The target is a bacterial YdhG-like domain-containing protein.

Target sequence: MPDLHPIVKYPDESICKTIPGLQYAIKWGKAYYGLPKLGWIIEMVAYDVSMNVVFLGGADFDPPPPLGDTDRSRYIKLTTLEEAQGPEIRKWIKQAGRVPGWK

Starting minibinder sequence: NPPGRPSRVDQILAGPYSPARIERNYKMALRLMRKAIETGDAEDLHEMGLLMLRDLIASPKVSPALKAELRRERAELDAEYRRKRAQ

Computed backbone of the complex, before any changes:
Amino acid sequence: MPDLHPIVKYPDESICKTIPGLQYAIKWGKAYYGLPKLGWIIEMVAYDVSMNVVFLGGADFDPPPPLGDTDRSRYIKLTTLEEAQGPEIRKWIKQAGRVPGWK
Amino acid sequence: NPPGRPSRVDQILAGPYSPARIERNYKMALRLMRKAIETGDAEDLHEMGLLMLRDLIASPKVSPALKAELRRERAELDAEYRRKRAQ
């Protein structure tokens, strides 16, 4: 069974390194990352064998993350460390620092 | 950090799955969606409720019966919100 710990740890560190000045909260068992002017911009949710990274303004990204059916948020699902270390998530993390999330 | 204090990664790994969290999260999600309908201009509240229900519906620790109920309530509240917003 794959160890989910590095699949959570790597994106957490990547988010914090890429976007300076983040505020962090745990709400309802989920992690929220926010900025004063943009609100909450990233949510992370761990499951048994996968982890979702939710970009709360992701519908406005170029390109948008592939998953999601709500008006504003889009997400990706990580099941391997290779996915967590990919160039696509790095690009979306950068965009999260520039796009309004939830106030 | 003192022994026994969970790290940020440990807090994320705990997830929304405990029995107490499942009930609290489902009730909070429905409350947020009903408040969004009542208020009208509350897109963030509405979307927060939708995402909380998505997490519960995706969890293997939530019973199939509860998932079915949550899907029904999500669909009904989402439709009602959209009707109210269109007015």

All structures and binding outcomes here are computational estimates, and none has been measured.

## Candidate 1: G15Q+L51N

With G15Q+L51N, the binder is predicted to outperform the starting design. Loop residue Q15 rests against target G29, which glycine only grazed. On helix 3, N51 keeps leucine's contact with target W102 and adds a hydrogen bond to target S73, suggesting that this site suits a small polar group. The comparison does not separate the two changes. Both carry forward into the reference, the best design so far, on which each new candidate is built.

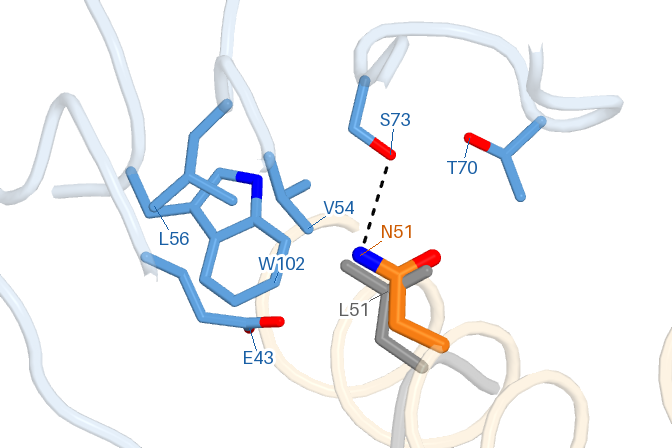
L51N near target E43, S73 and W102, with the old side chain gray, the new one orange and target residues blue. Each close-up shows one of several predicted models, with close polar atoms joined by dashes; the text counts only contacts that most of the models share.

## Candidate 2: D10Y+M52W

The predicted binding verdict for D10Y+M52W is much worse than the reference. Beforehand, D10 on helix 1 only brushes target H5, while M52 on helix 3 lies against target W28. The candidate cannot be placed reliably on the target. A rigid tryptophan might crowd W28, but either change could be responsible, and both are dropped.

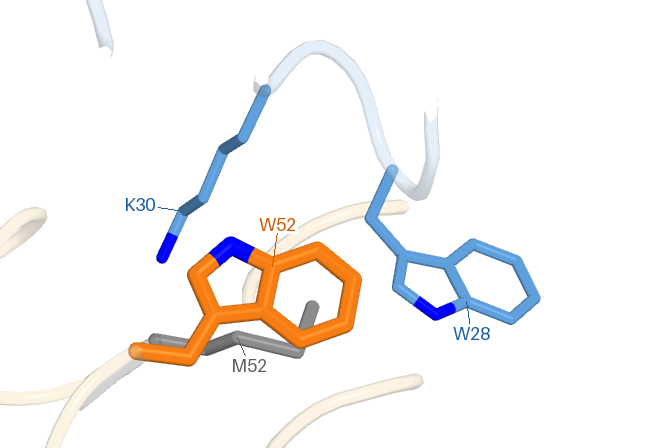
M52W beside target W28 and K30, with the candidate overlaid on the reference pose.

## Candidate 3: D44E

Per the model, D44E probably lowers affinity for the target. On helix 3, D44 forms a salt bridge with target R72 and a hydrogen bond to the backbone of target K103. E44 trades these for contact with target W102, which binder N51 loses. The charge is unchanged, so the extra length may be the difficulty. D44 stays.

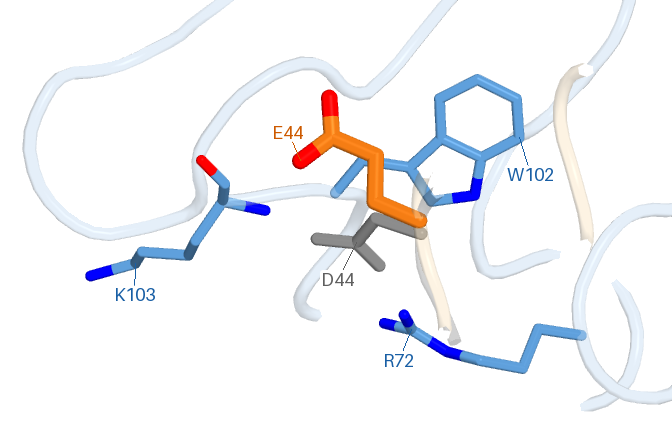
D44E with target R72, W102 and K103.

## Candidate 4: Q15E

Assessed with Q15E, the binder is expected to beat the reference. This loop position gives up target G29 and finds no lasting partner, so its own contacts do not explain the gain. Elsewhere, binder L13, Y17 and R21 pick up target L4, D48 and the A46 backbone, respectively, while binder D44 loses its polar links and N51 leaves target W102. This candidate becomes the reference.

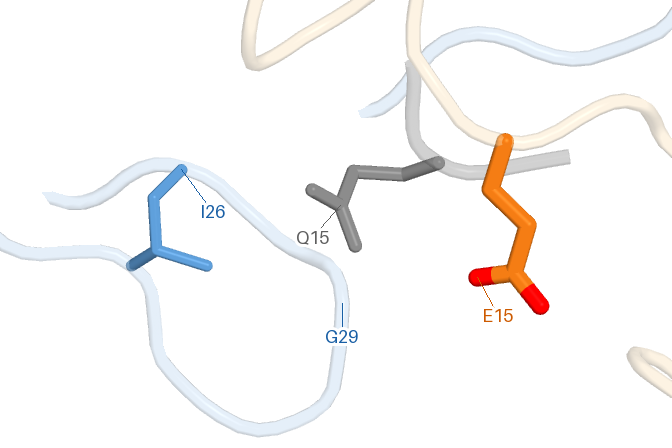
Q15E near target I26 and G29.

## Candidate 5: N51L

For N51L, computed binding worsens sharply. Restoring leucine on helix 3 replaces the hydrogen bond to target S73 with nonpolar contact against target W102. Binder D44 recovers its polar links, while binder Y17 and R21 lose their recent gains. This reversal isolates position 51 and suggests that a hydrogen-bonding amide suits it much better than a hydrophobic group of similar size. N51 is kept.

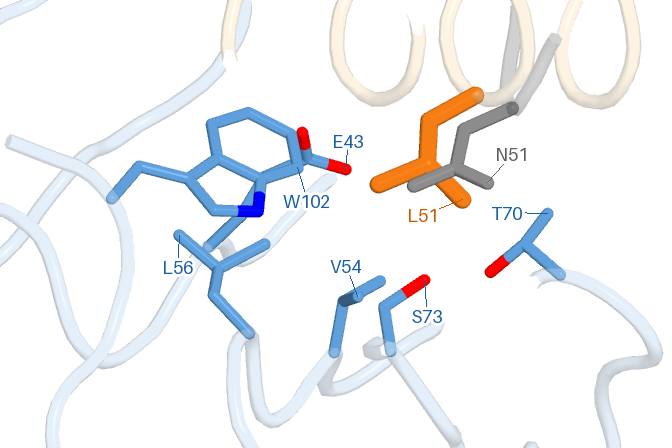
N51L among target E43, T70, S73 and W102.

## Candidate 6: K61N

The model suggests that K61N weakens binding. In the loop after helix 3, K61 lies against target D48 and forms a salt bridge with it, whereas N61 makes no consistent contact. The shorter, neutral side chain probably lacks both the reach and the charge for this acidic partner. The reference keeps K61.

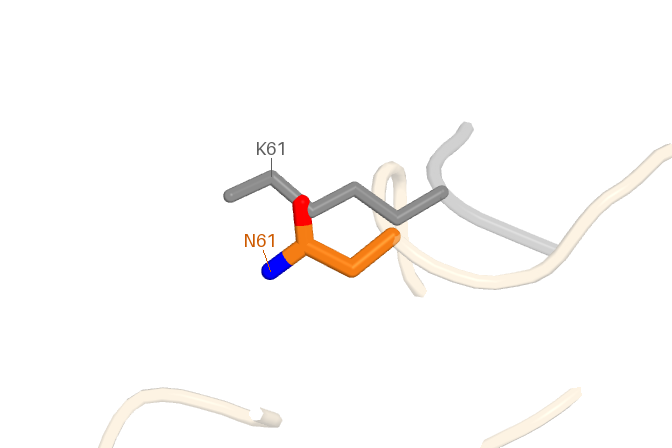
K61N, with the earlier binder overlaid on the new pose and no target residue near enough to draw.

## Candidate 7: R54Q

With R54Q, the binder is predicted to perform much like the reference. R54 on helix 3 leans on target Y75, which Q54 hardly reaches, and binder D55 gains a hydrogen bond to target N52. The arginine contact may be worth little, or the new bond may offset its loss. The change is not adopted.

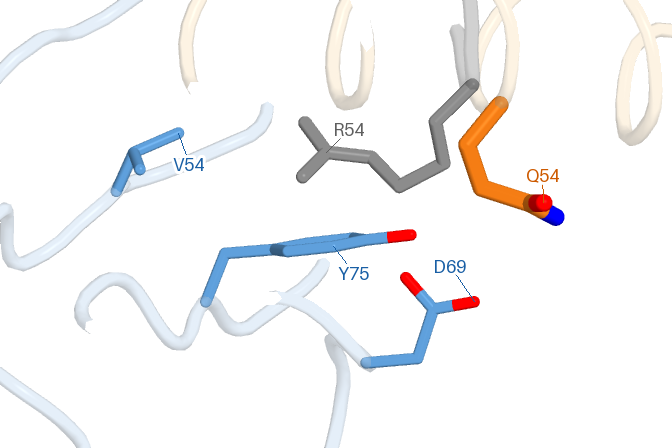
R54Q with target V54, D69 and Y75.

## Candidate 8: R8D+E47D

The modelled verdict on R8D+E47D is a large loss of binding. In the reference, R8 on helix 1 pairs with target D12 and touches target Y24, while E47 on helix 3 hydrogen-bonds along the target loop from T70 to S73. The candidate has no dependable pose. D8 may repel target D12, and D47 may fall short of the loop, but the effects cannot be separated. Neither is kept.

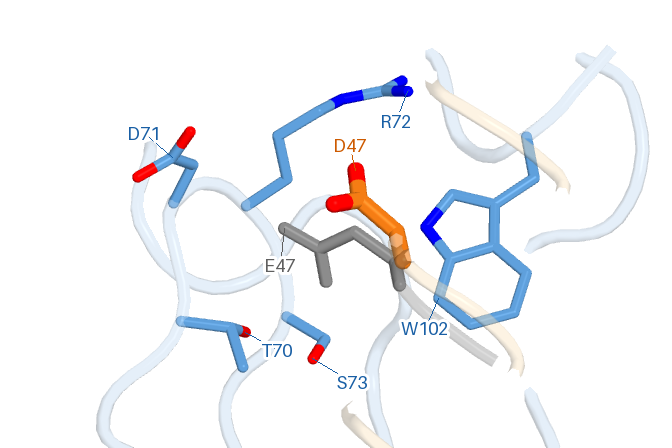
E47D by target T70 to S73 and W102, with the candidate overlaid on the reference pose.

## Candidate 9: Y17M+R21L+A58V

Per the model, Y17M+R21L+A58V probably boosts affinity. Loop residue M17 abandons tyrosine's contacts with target Y47 and D48. On helix 2, position 21 exchanges a hydrogen bond to the target A46 backbone for packing against target W28. On helix 3, V58 reaches target Y47, where alanine had no stable contact.

Binder R24 also meets target W28, and binder N25 bonds to the W28 backbone and to target K30. Covering aromatic rings with hydrophobic side chains plausibly helps, though no single change can take the credit. All three enter the reference.

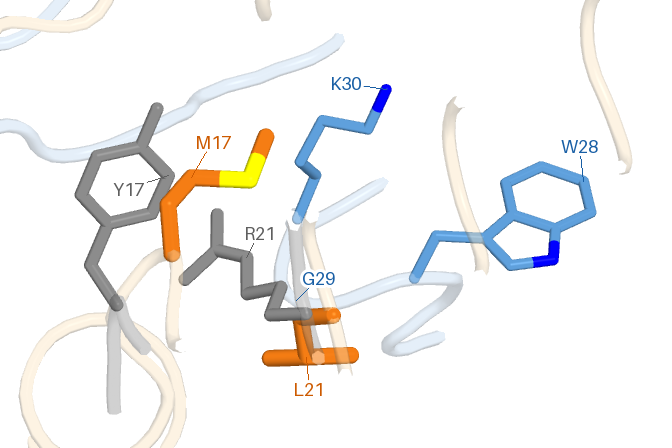
R21L and Y17M near target W28, G29 and K30, with the earlier binder overlaid on the new pose.

## Candidate 10: N25R

Assessed with N25R, the binder is predicted to fall far behind the reference. On helix 2, R25 keeps the bond to the target W28 backbone and adds one to that of G29, but merely touches target K30, to which N25 was hydrogen-bonded. Binder S59 and P60 also leave target Y47. A long, positive side chain may fit poorly beside that lysine. N25 stays.

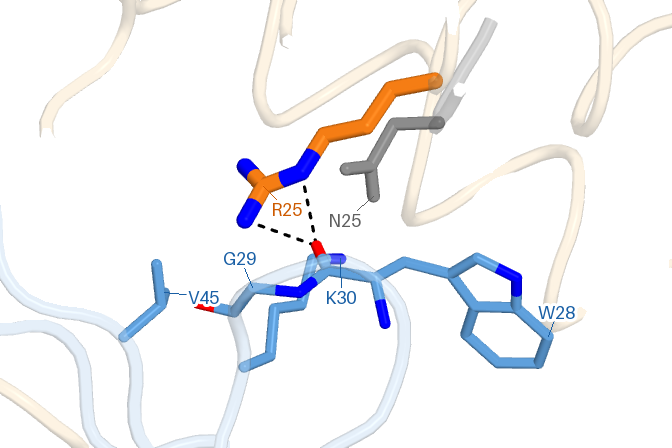
N25R with target W28, G29, K30 and V45.

## Candidate 11: E15Q

For E15Q, predicted binding holds roughly steady. Both side chains lie against target G29 from the binder loop, although binder R24 loses target W28. Glutamate's advantage in candidate 4 does not reappear, so its value seems to depend on the surrounding sequence. The reference retains E15.

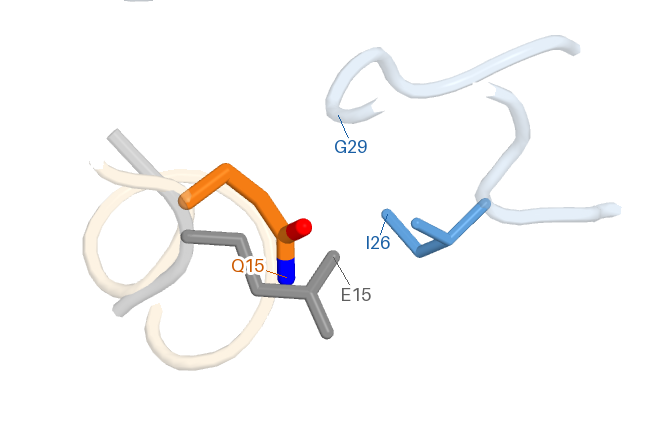
E15Q beside target I26 and G29.

## Candidate 12: D44P+M48L+P60L

The model indicates that D44P+M48L+P60L greatly lowers affinity. P44 loses aspartate's links to target R72 and K103, and loop residue L60 loses proline's contacts with target Y47 and D48. L48 still touches target W28 and W102, as methionine did. Proline lacks a backbone NH and may also disturb helix 3, but the cause is not isolated. All three changes are discarded.

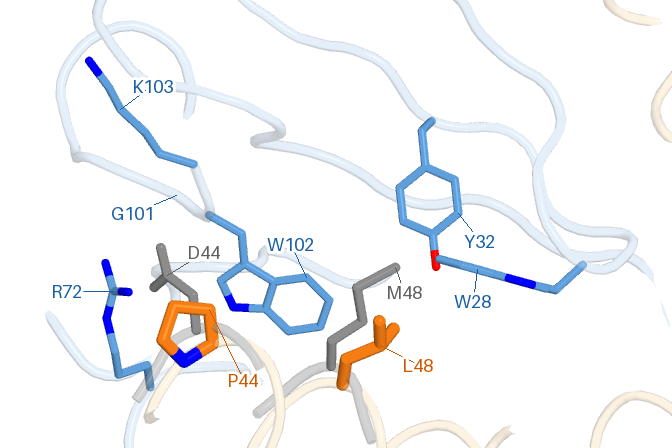
M48L and D44P near target W28, R72, W102 and K103.

## Candidate 13: R8E+L13A+R24V

With R8E+L13A+R24V, the binder is expected to underperform the reference by a wide margin. No reliable pose emerges, leaving only the old contacts as clues. E8 would put an acid where arginine paired with target D12, and A13 would shrink the helix 1 surface that meets target L4, H5 and V8. V24 may forfeit a helix 2 contact with target W28. Any of these could contribute, and none carries forward.

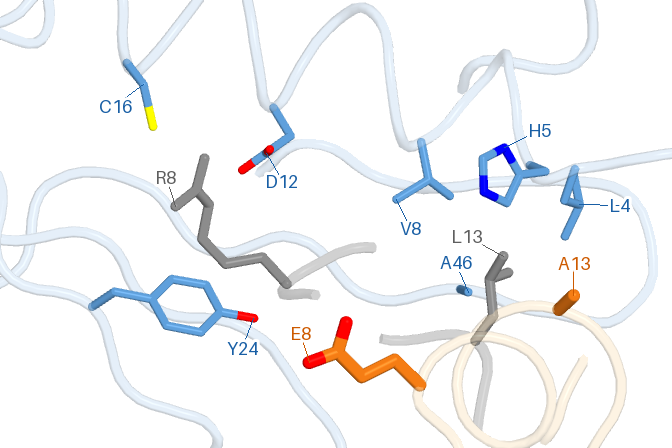
R8E and L13A near target L4, H5, V8, D12 and Y24, with the candidate overlaid on the reference pose.

## Candidate 14: R8Y+D44E

The computed verdict for R8Y+D44E is weaker binding. Y8 gives up the salt bridge to target D12, which binder R5 takes over, and spreads across target Y24, I26, A31 and Y33, bonding to the backbone of target A25 and Y32. E44 keeps the salt bridge to target R72 but loses the bond to target K103. D44E alone was also unfavorable, so tyrosine's own effect is unclear despite its broad contacts. The reference stands.

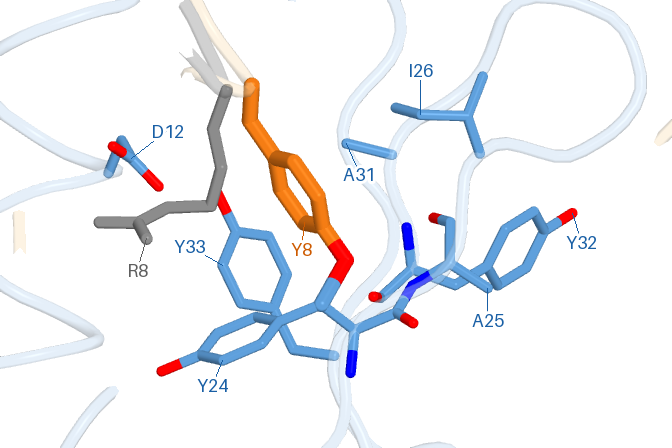
R8Y among target D12, Y24, I26, A31 and Y33.

## Candidate 15: Q11E+N25E

Per the model, Q11E+N25E probably cuts affinity steeply. On helix 1, E11 only skims target I26, where glutamine rested. E25 leaves target W28 and K30 for target Y47 and a salt bridge with target K77. The binder shifts, and its R24 and M28 come off target W28. The new charge pair may come at the expense of the original fit, though either change could drive the move. Both are dropped.

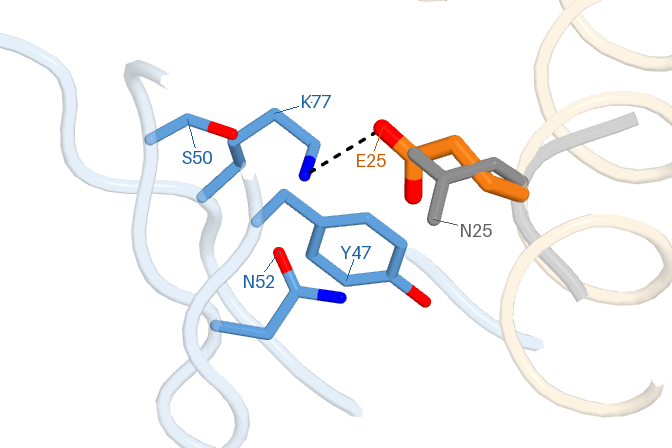
N25E near target Y47, N52 and K77, with the earlier binder overlaid on the new pose.

## Candidate 16: N25Q+V58E

Assessed with N25Q+V58E, the binder is predicted to do much worse than the reference. Q25 retains the bond to the target W28 backbone but not the one to target K30. E58 swaps valine's packing against target Y47 for polar links to target Y75 and K77, and binder D55, S59 and P60 also lose contacts with Y47. The losses at K30, Y47 or both may outweigh the gains. Neither change is kept.

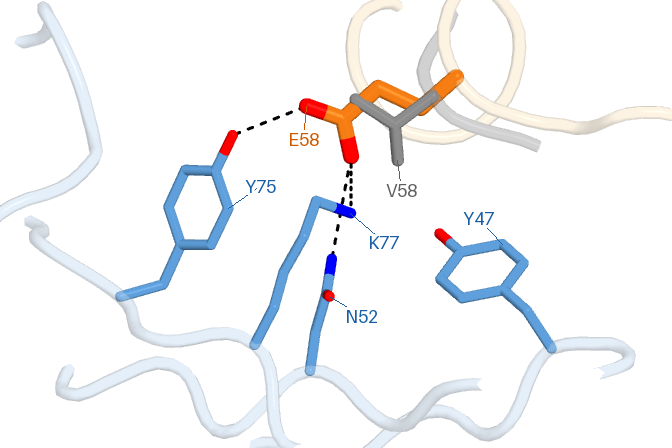
V58E with target Y47, N52, Y75 and K77.

## Candidate 17: R8I

For R8I, modelled binding is about unchanged. I8 loses arginine's salt bridge to target D12 but sits against target Y24 and Y33, while binder I12 gains target K30. Hydrophobic packing can apparently stand in for the charge pair on helix 1. The reference keeps R8.

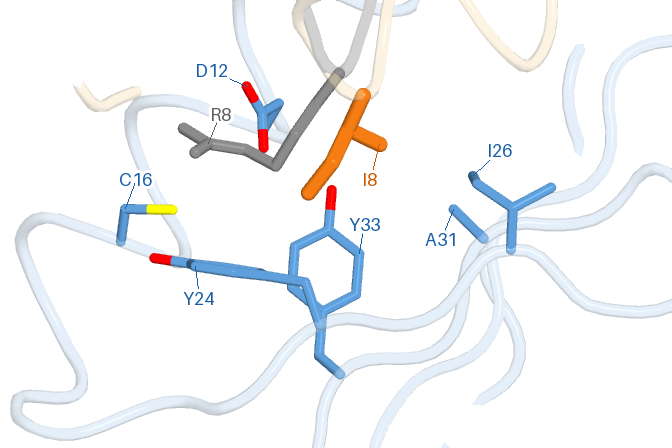
R8I near target D12, Y24, I26 and Y33.

## The final design

Candidate 9 is the best overall, carrying G15E+Y17M+R21L+L51N+A58V relative to the start. It is predicted to bind far better than the starting design, with a confidently modelled interface.

Final sequence: NPPGRPSRVDQILAEPMSPALIERNYKMALRLMRKAIETGDAEDLHEMGLNMLRDLIVSPKVSPALKAELRRERAELDAEYRRKRAQ

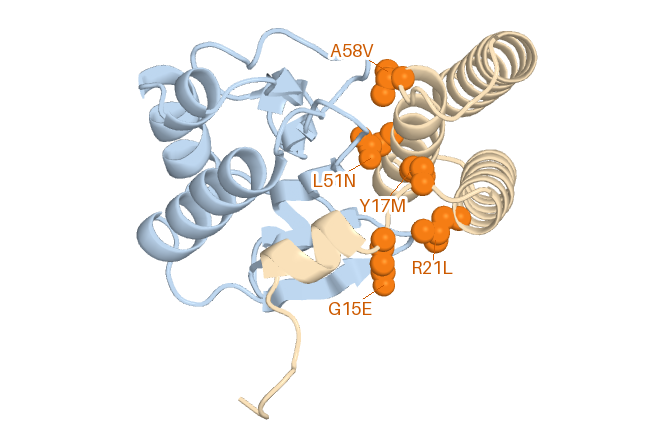
The whole final complex, with the target pale blue, the binder pale orange and side chains that differ from the start as orange spheres.

## What this target wants

The predictions favor short, hydrogen-bonding amides at binder positions 25 and 51, where single substitutions are the most costly. N25 meets the target W28 backbone and K30, and N51 bonds to target S73 or, in the final design, E43. They also favor aspartate at 44 near target R72 and K103, and lysine at 61 opposite target D48.

Around these polar contacts, the favored design covers target W28 with binder L21, M28, M48 and M52, and target Y47 with binder V58 and P60. Binder V9, I12 and L13 gather around target V8, and binder E47 holds the target loop at T70 to R72. These roles rest on modelled contacts and combined changes, so they are less certain.

There is more freedom at binder position 8 (arginine or isoleucine), 54 (arginine or glutamine) and, in the final context, 15 (glutamate or glutamine). The predictions argue against arginine at 25, glutamate at 44, leucine at 51 and asparagine at 61. Acids at 8, 25 or 58, proline at 44 and tryptophan at 52 also warrant caution, though each appears only alongside other changes.